Student: The target is an AMP-binding enzyme C-terminal domain-containing protein from unclassified Candidatus Hydrogenedentes.

Target sequence: MFKTGGENVFPCEIETVLEAHPAVLYSAVIAAPDNIYDEVAHAHVMVVPGAKVTVEELEAWCREHLASFRVPRILRIHPSLPLLASGKVDKLRLREMTEET

Starting nanobody, numbered sequentially along the chain: QVQLVESGGGSVQAGGSLRLSCAASGNTSNIQVMGWFRQGPGKEREGVASIHIGSGETYYTDSVKGRFTISQDNAKNTIYLQMNSLKPEDTAMYFCAGKARLRGPSGSLITKVYWGRGTQVTVSS

Folding the sequences together gives this model.
């Protein structure tokens, strides 16, 4: 859980909406710092084989199914995501891969 | 829980054909999408083809389109990958994956992805 402009945001709620999309295989939502809202959602997605879905299409999907404060600020499609032995996305490794400091 | 078992891999000369199978067992009724990934020597894993179990809709990556065909036999909980006009570039470990929608411990819907152990395909020139 993190807060976006004073509202509680649960990454799993966003991930559940993304993964309901037929083209999405895995997703991971990470909180990222924001000067105005404290933290905002960054979404990272791996698609099913052969899917042609765009970032814009997935963002529209999120706007259709989520309250506005929960919609990811940034959404990226990756060829693969790092996984834990359990089969869940390794968010610690994903955060390291996406940070450059 | 679901188990996925691939079979049908092997060695073939370029231009040949192979048919892969992926049999699903366990609580398979919630699987919505199944598909194939592959990983060649020194390469990243890439998607190959997928099928939506309910609608029968199929998708292919551009490199296999027109040569590979994914299909399903829902009575056997099995998907197939017919690979024709095989090229040395198709050499890889082929993995089956299945995407299921399940009810989690709190009663909310979650997604679970299952993977097979893989079957080797080798295409000699």

Tutor: Every structure and effect on binding here is a computational prediction, not a measurement.

Student: Could replacing the binder's serine 50 with arginine and arginine 101 with asparagine weaken the interaction?

Tutor: Ser50, in CDR2, packs against target Pro49 and hydrogen-bonds to its backbone; Arg101, in CDR3, grazes target Ala20. Yes, predicted binding is far weaker. No reliable pose emerges, and neither replacement can be blamed individually.

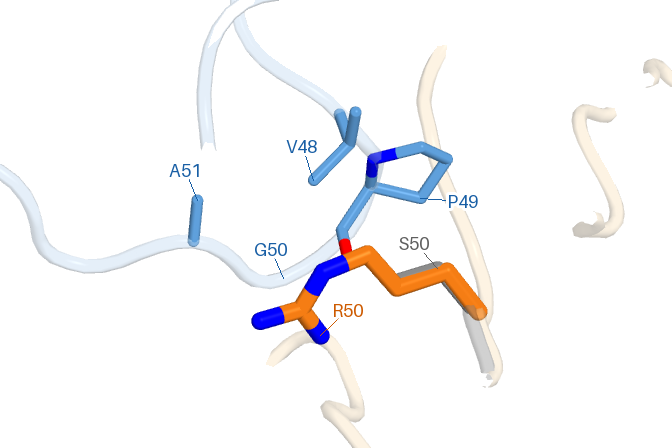
Serine 50 to arginine, overlaid on the earlier pose near target Pro49, with the old side chain gray, the new orange and target residues blue. In every panel, a dashed line is a polar contact in that particular model; some don't hold up in repeat predictions, and the text doesn't count them.

Student: What verdict would you give serine 50 to threonine alone?

Tutor: Ser50 supplies that bond to target Pro49. The prediction is strongly unfavourable, with no dependable pose. Threonine keeps the hydroxyl and adds only a methyl, so the contacts leave this unexplained.

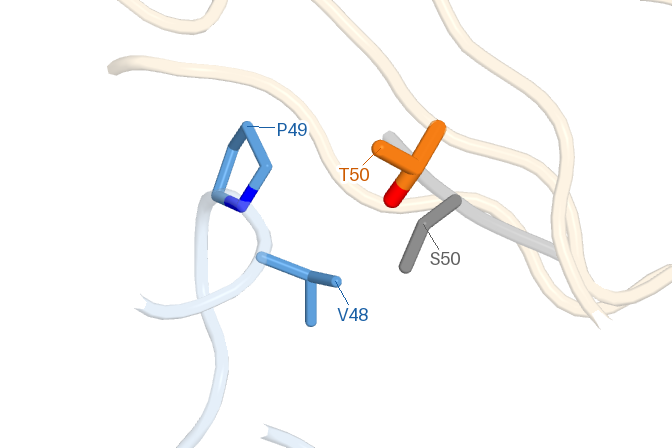
Serine 50 to threonine beside target Val48 and Pro49.

Student: Does serine 50 to asparagine give the target a stronger partner?

Tutor: This swaps the hydroxyl facing target Pro49 for an amide. No, a far weaker one is predicted, without a settled pose. Perhaps the longer group cannot reproduce the bond's geometry.

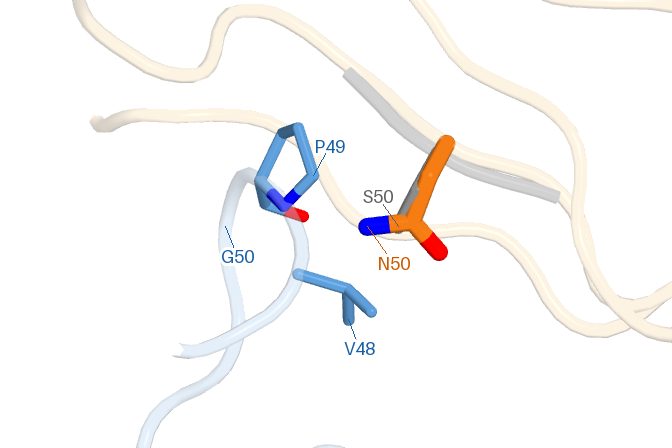
Serine 50 to asparagine, overlaid on the earlier pose near target Val48, Pro49 and Gly50.

Student: Would valine 113 to isoleucine tighten or loosen the grip?

Tutor: Val113, in CDR3, rests against Leu25 and Tyr26 on a target strand. The modelled grip loosens greatly, and the pose becomes uncertain. That hydrophobic patch may lack room for another carbon.

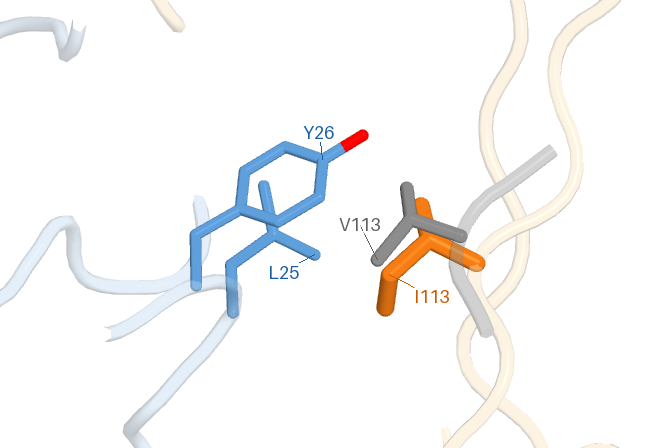
Valine 113 to isoleucine beside target Leu25 and Tyr26.

Student: Could serine 50 to leucine, threonine 111 to asparagine and valine 113 to alanine together weaken binding?

Tutor: The old residues touch target Pro49, Glu19 and the Leu25–Tyr26 pair, respectively. Yes, predicted binding falls sharply, leaving no trustworthy pose. Losing a hydroxyl at 50 or hydrophobic bulk at 113 could each contribute.

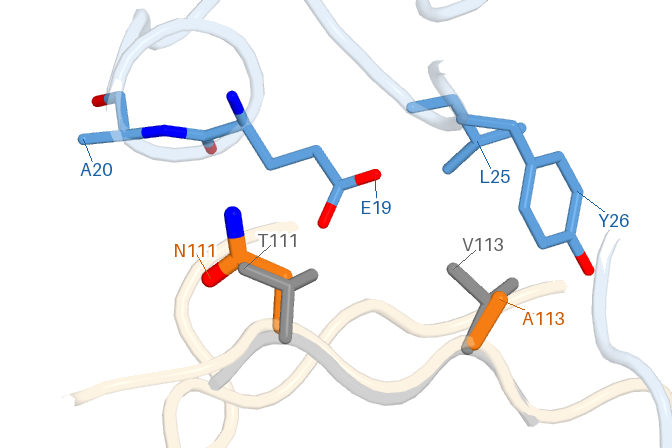
Threonine 111 to asparagine and valine 113 to alanine, overlaid on the earlier pose near target Glu19, Ala20, Leu25 and Tyr26.

Student: What is your verdict on histidine 52 to tyrosine?

Tutor: His52, in CDR2, only brushes target Pro22. Favourable; predicted binding goes up. Tyr52 hydrogen-bonds to Pro22's backbone and packs against target Pro22 and Val48, so its longer reach probably turns a marginal contact into an anchor. This mutant replaces the starting design as our template, the best so far.

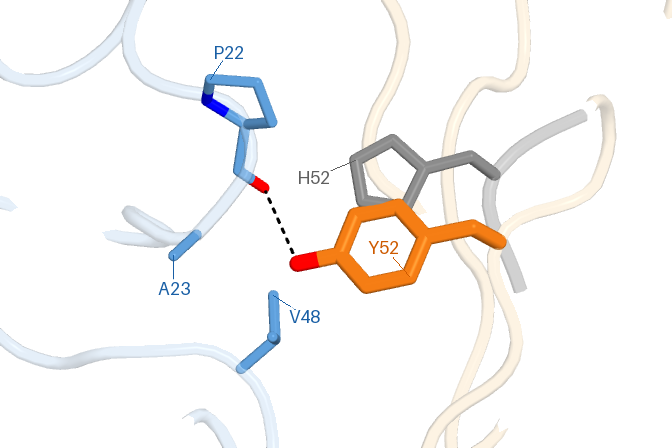
Histidine 52 to tyrosine near target Pro22, Ala23 and Val48.

Student: Do tyrosine 52 to leucine, tyrosine 59 to phenylalanine and valine 113 to asparagine make a stronger partner than the template?

Tutor: Tyr52 holds target Pro22, Tyr59 in CDR2 lies against target Gly50 and Lys52, and Val113 covers target Leu25 and Tyr26. No, a much weaker one is expected, with no convincing pose. Leucine lacks tyrosine's hydrogen-bonding group, and asparagine is polar for a hydrophobic patch; either might matter.

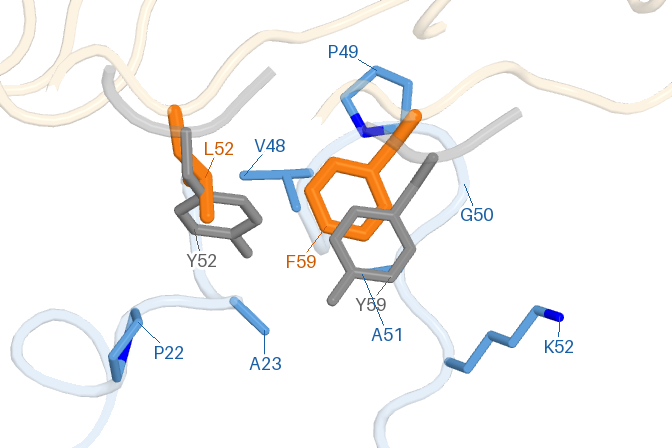
Tyrosine 59 to phenylalanine and tyrosine 52 to leucine near target Pro22, Val48, Gly50 and Lys52.

Student: Would lysine 99 to arginine with valine 113 to isoleucine tighten or loosen the grip?

Tutor: Lys99, in CDR3, hydrogen-bonds to the backbone of target Glu19, His21 and Val24, while Val113 meets target Leu25 and Tyr26. The predicted grip loosens greatly, and no pose is reliable. Ile113 already fared badly alone, so arginine's share is unclear.

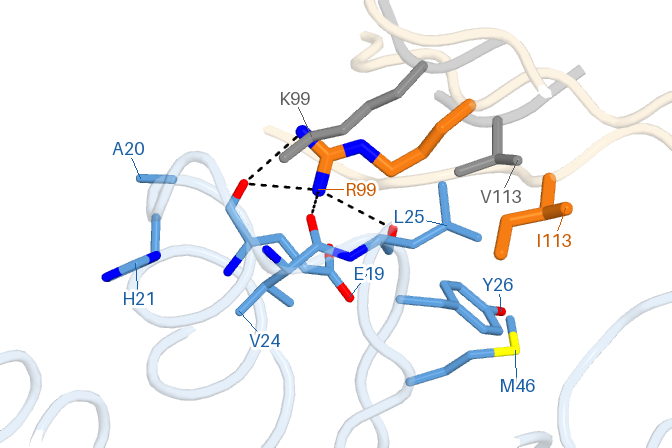
Lysine 99 to arginine and valine 113 to isoleucine near target Glu19, His21, Val24, Leu25 and Tyr26.

Student: Could serine 50 to asparagine with arginine 101 to glutamine weaken the interaction?

Tutor: In this template, Ser50 touches target Val48 and bonds to Pro49, and Arg101 leans on target Ala20. Yes, computed binding drops steeply, without a credible pose. That echoes Asn50 alone and says little about glutamine.

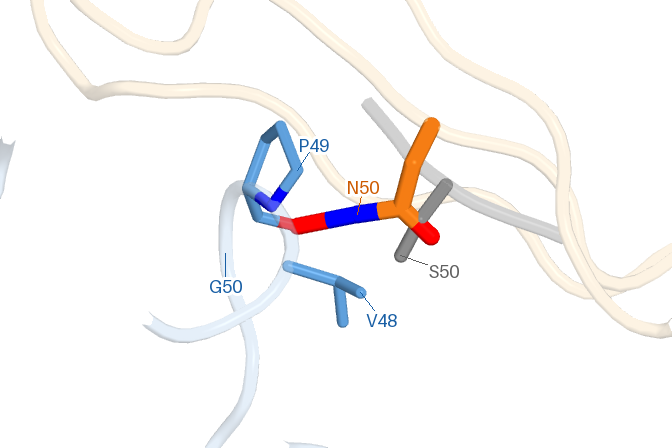
Serine 50 to asparagine beside target Val48, Pro49 and Gly50.

Student: How would you judge glycine 54 to alanine with tyrosine 59 to leucine?

Tutor: Gly54, in CDR2, has no lasting target contact; Tyr59 meets target Gly50 and Lys52. Favourable; modelled binding rises. Leu59 packs against target Gly50 and Ala51, and may fit that loop more snugly than a ring. Ala54 makes no steady contact but could stiffen CDR2, so the credit is unresolved. Both join the template.

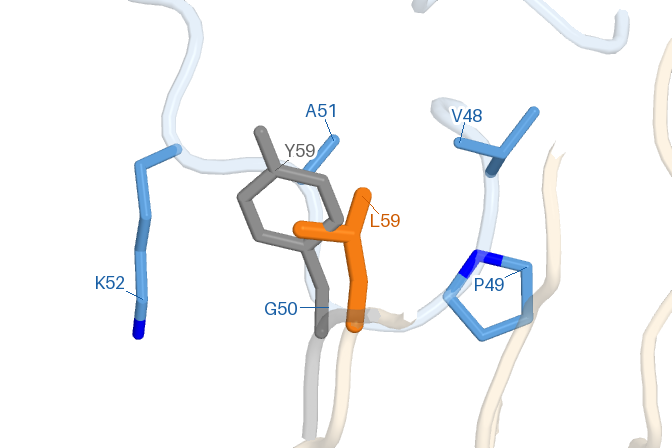
Tyrosine 59 to leucine near target Gly50, Ala51 and Lys52.

Student: Does serine 50 to arginine with valine 113 to isoleucine give a stronger partner?

Tutor: Ser50 still bonds to target Pro49, and Val113 still sits on target Leu25 and Tyr26. No, the predicted partner is far weaker, its pose unresolved. Both replacements appeared in earlier setbacks, and the updated template does not rescue the pair.

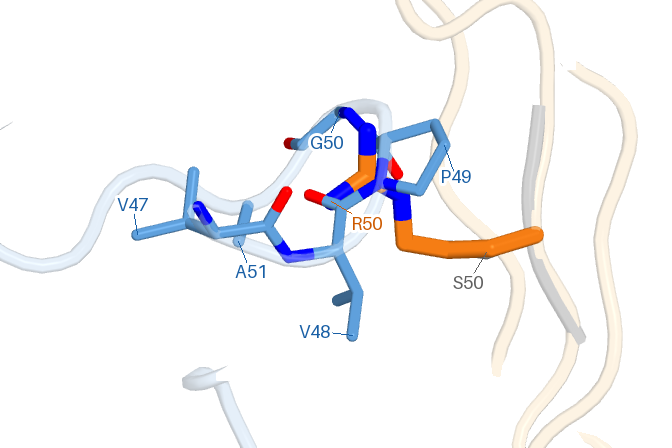
Serine 50 to arginine, overlaid on the earlier pose near target Val48, Pro49 and Gly50.

Student: Would leucine 59 to isoleucine with leucine 109 to tyrosine tighten or loosen the grip?

Tutor: Leu59 contacts target Gly50 and Ala51; Leu109, in CDR3, skims target Thr16. They should loosen it, by the prediction. Both positions keep their contacts, and the binder's Trp115 even gains one with target Met46, so the contacts offer no explanation.

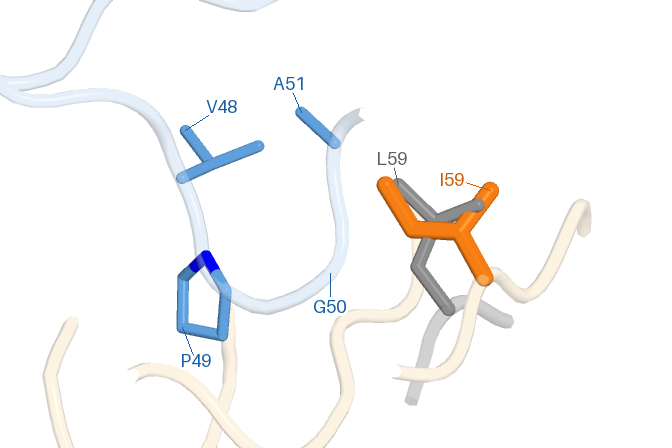
Leucine 59 to isoleucine beside target Gly50 and Ala51.

Student: Could serine 50 to threonine, leucine 109 to glutamate and threonine 111 to tyrosine weaken binding?

Tutor: The old residues bond to target Pro49, skim Thr16 and pack against Glu19, respectively. Unlikely; the prediction is stronger binding. Thr50 keeps the backbone bond and adds target Val48, Glu109 still only skims Thr16, and Tyr111 spans Glu19 and Ala20 on the target helix. Elsewhere, binder Thr61 gains target Pro49 and binder Lys99 gains target Leu25, while binder Arg101 loses target Ala20.

Broader packing may explain the gain, though no replacement is isolated. Thr50 fared badly alone in the starting design, so its effect seems to depend on context. All three enter the template.

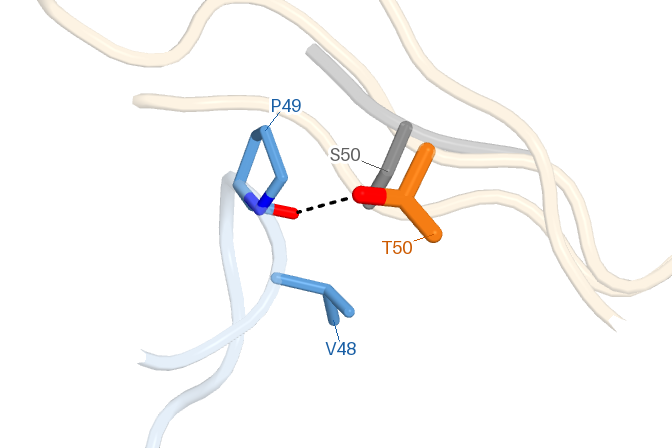
Serine 50 to threonine beside target Val48 and Pro49.

Student: What verdict goes to threonine 50 to methionine with tyrosine 52 to asparagine?

Tutor: Thr50 and Tyr52 bond to the target backbone at Pro49 and Pro22, respectively. Strongly unfavourable; predicted binding plunges. Met50 still packs against target Val48 and Pro49, but Asn52 hardly reaches Pro22, and binder Thr61 loses Pro49. Both hydrogen bonds vanish, which probably accounts for much of the loss.

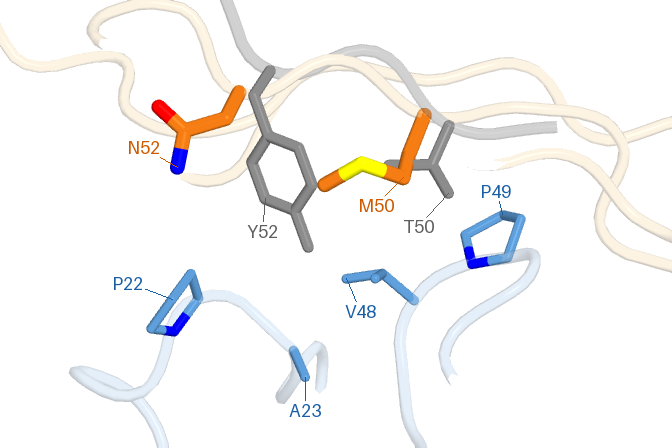
Threonine 50 to methionine and tyrosine 52 to asparagine near target Pro22, Val48 and Pro49.

Student: Does tyrosine 111 to phenylalanine make a stronger partner?

Tutor: Tyr111 lies against target Glu19 and Ala20. No, a roughly equivalent one is predicted. Phe111 keeps both contacts, suggesting that the ring does the packing and the hydroxyl is dispensable. The template retains tyrosine.

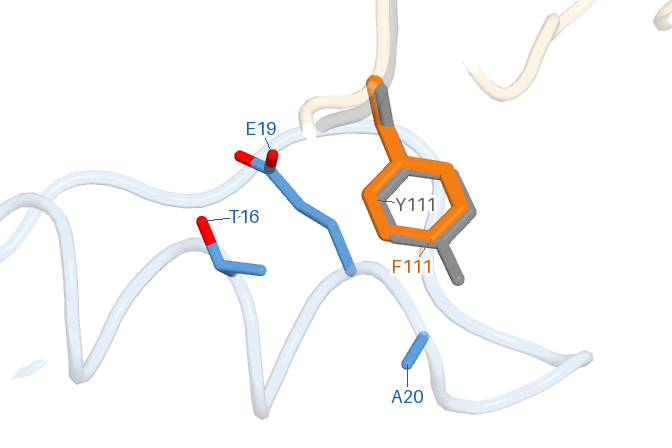
Tyrosine 111 to phenylalanine near target Thr16, Glu19 and Ala20.

Student: Would tyrosine 52 to serine, leucine 59 to histidine and lysine 99 to arginine tighten or loosen the grip?

Tutor: Tyr52 anchors target Pro22, Leu59 covers target Gly50 and Ala51, and Lys99 bonds to target Glu19, His21 and Val24. The computed grip loosens greatly, with no dependable pose. Serine may be too short, or arginine's flat tip may suit those backbone oxygens poorly; the effects cannot be separated.

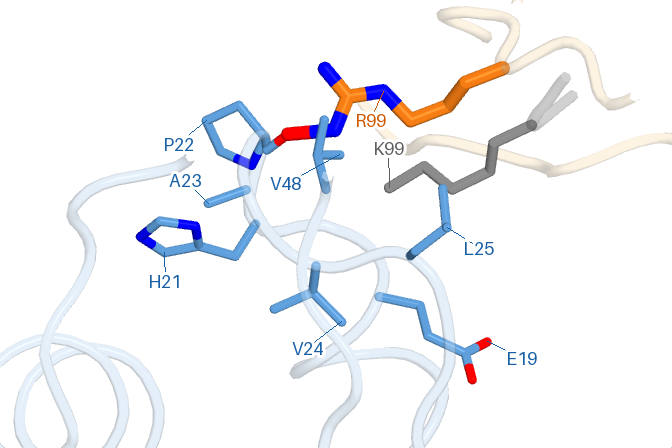
Lysine 99 to arginine near target Glu19, His21 and Val24.

Student: Which design is best overall, and what does this target want?

Tutor: The best carries Thr50, Tyr52, Ala54, Leu59, Glu109 and Tyr111. It is predicted to bind far better than the start, with a confidently modelled interface.

Final sequence: QVQLVESGGGSVQAGGSLRLSCAASGNTSNIQVMGWFRQGPGKEREGVATIYIASGETLYTDSVKGRFTISQDNAKNTIYLQMNSLKPEDTAMYFCAGKARLRGPSGSEIYKVYWGRGTQVTVSS

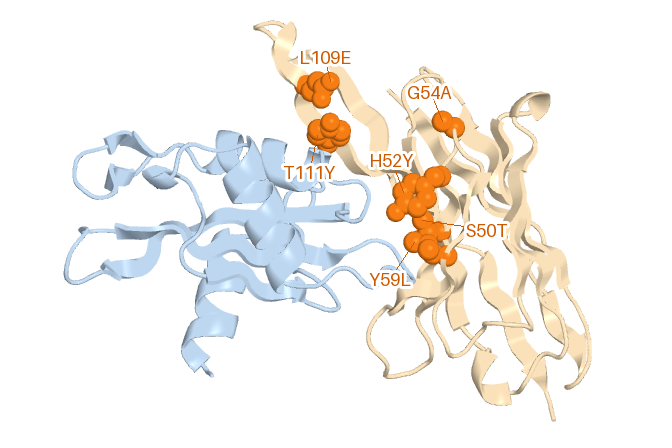
The final complex, with the target pale blue, the binder pale orange and side chains that differ from the start as orange spheres.

Tutor: The predictions favor hydrogen bonds to the target backbone, surrounded by close packing. On the binder, that means a small hydroxyl residue at 50 for target Pro49, with threonine succeeding only alongside other replacements; tyrosine at 52 for target Pro22; and lysine at 99 for target Glu19, His21 and Val24. Packing comes from leucine at 59 on target Gly50 and Ala51, an aromatic ring at 111 on target Glu19 and Ala20, and valine at 113 on target Leu25 and Tyr26.

The binder's framework contributes too, though these positions are never varied: Phe37 packs against target Leu25, Met46 and Pro49, Thr61 touches target Pro49, Asp62 forms a salt bridge with target Lys52, and Trp115 bonds to and packs against target Tyr26.

The predictions argue against asparagine at 50 and isoleucine at 113. On the weaker evidence of combined replacements, they also discourage long side chains at 50, shorter ones at 52, arginine at 99, and alanine or asparagine at 113.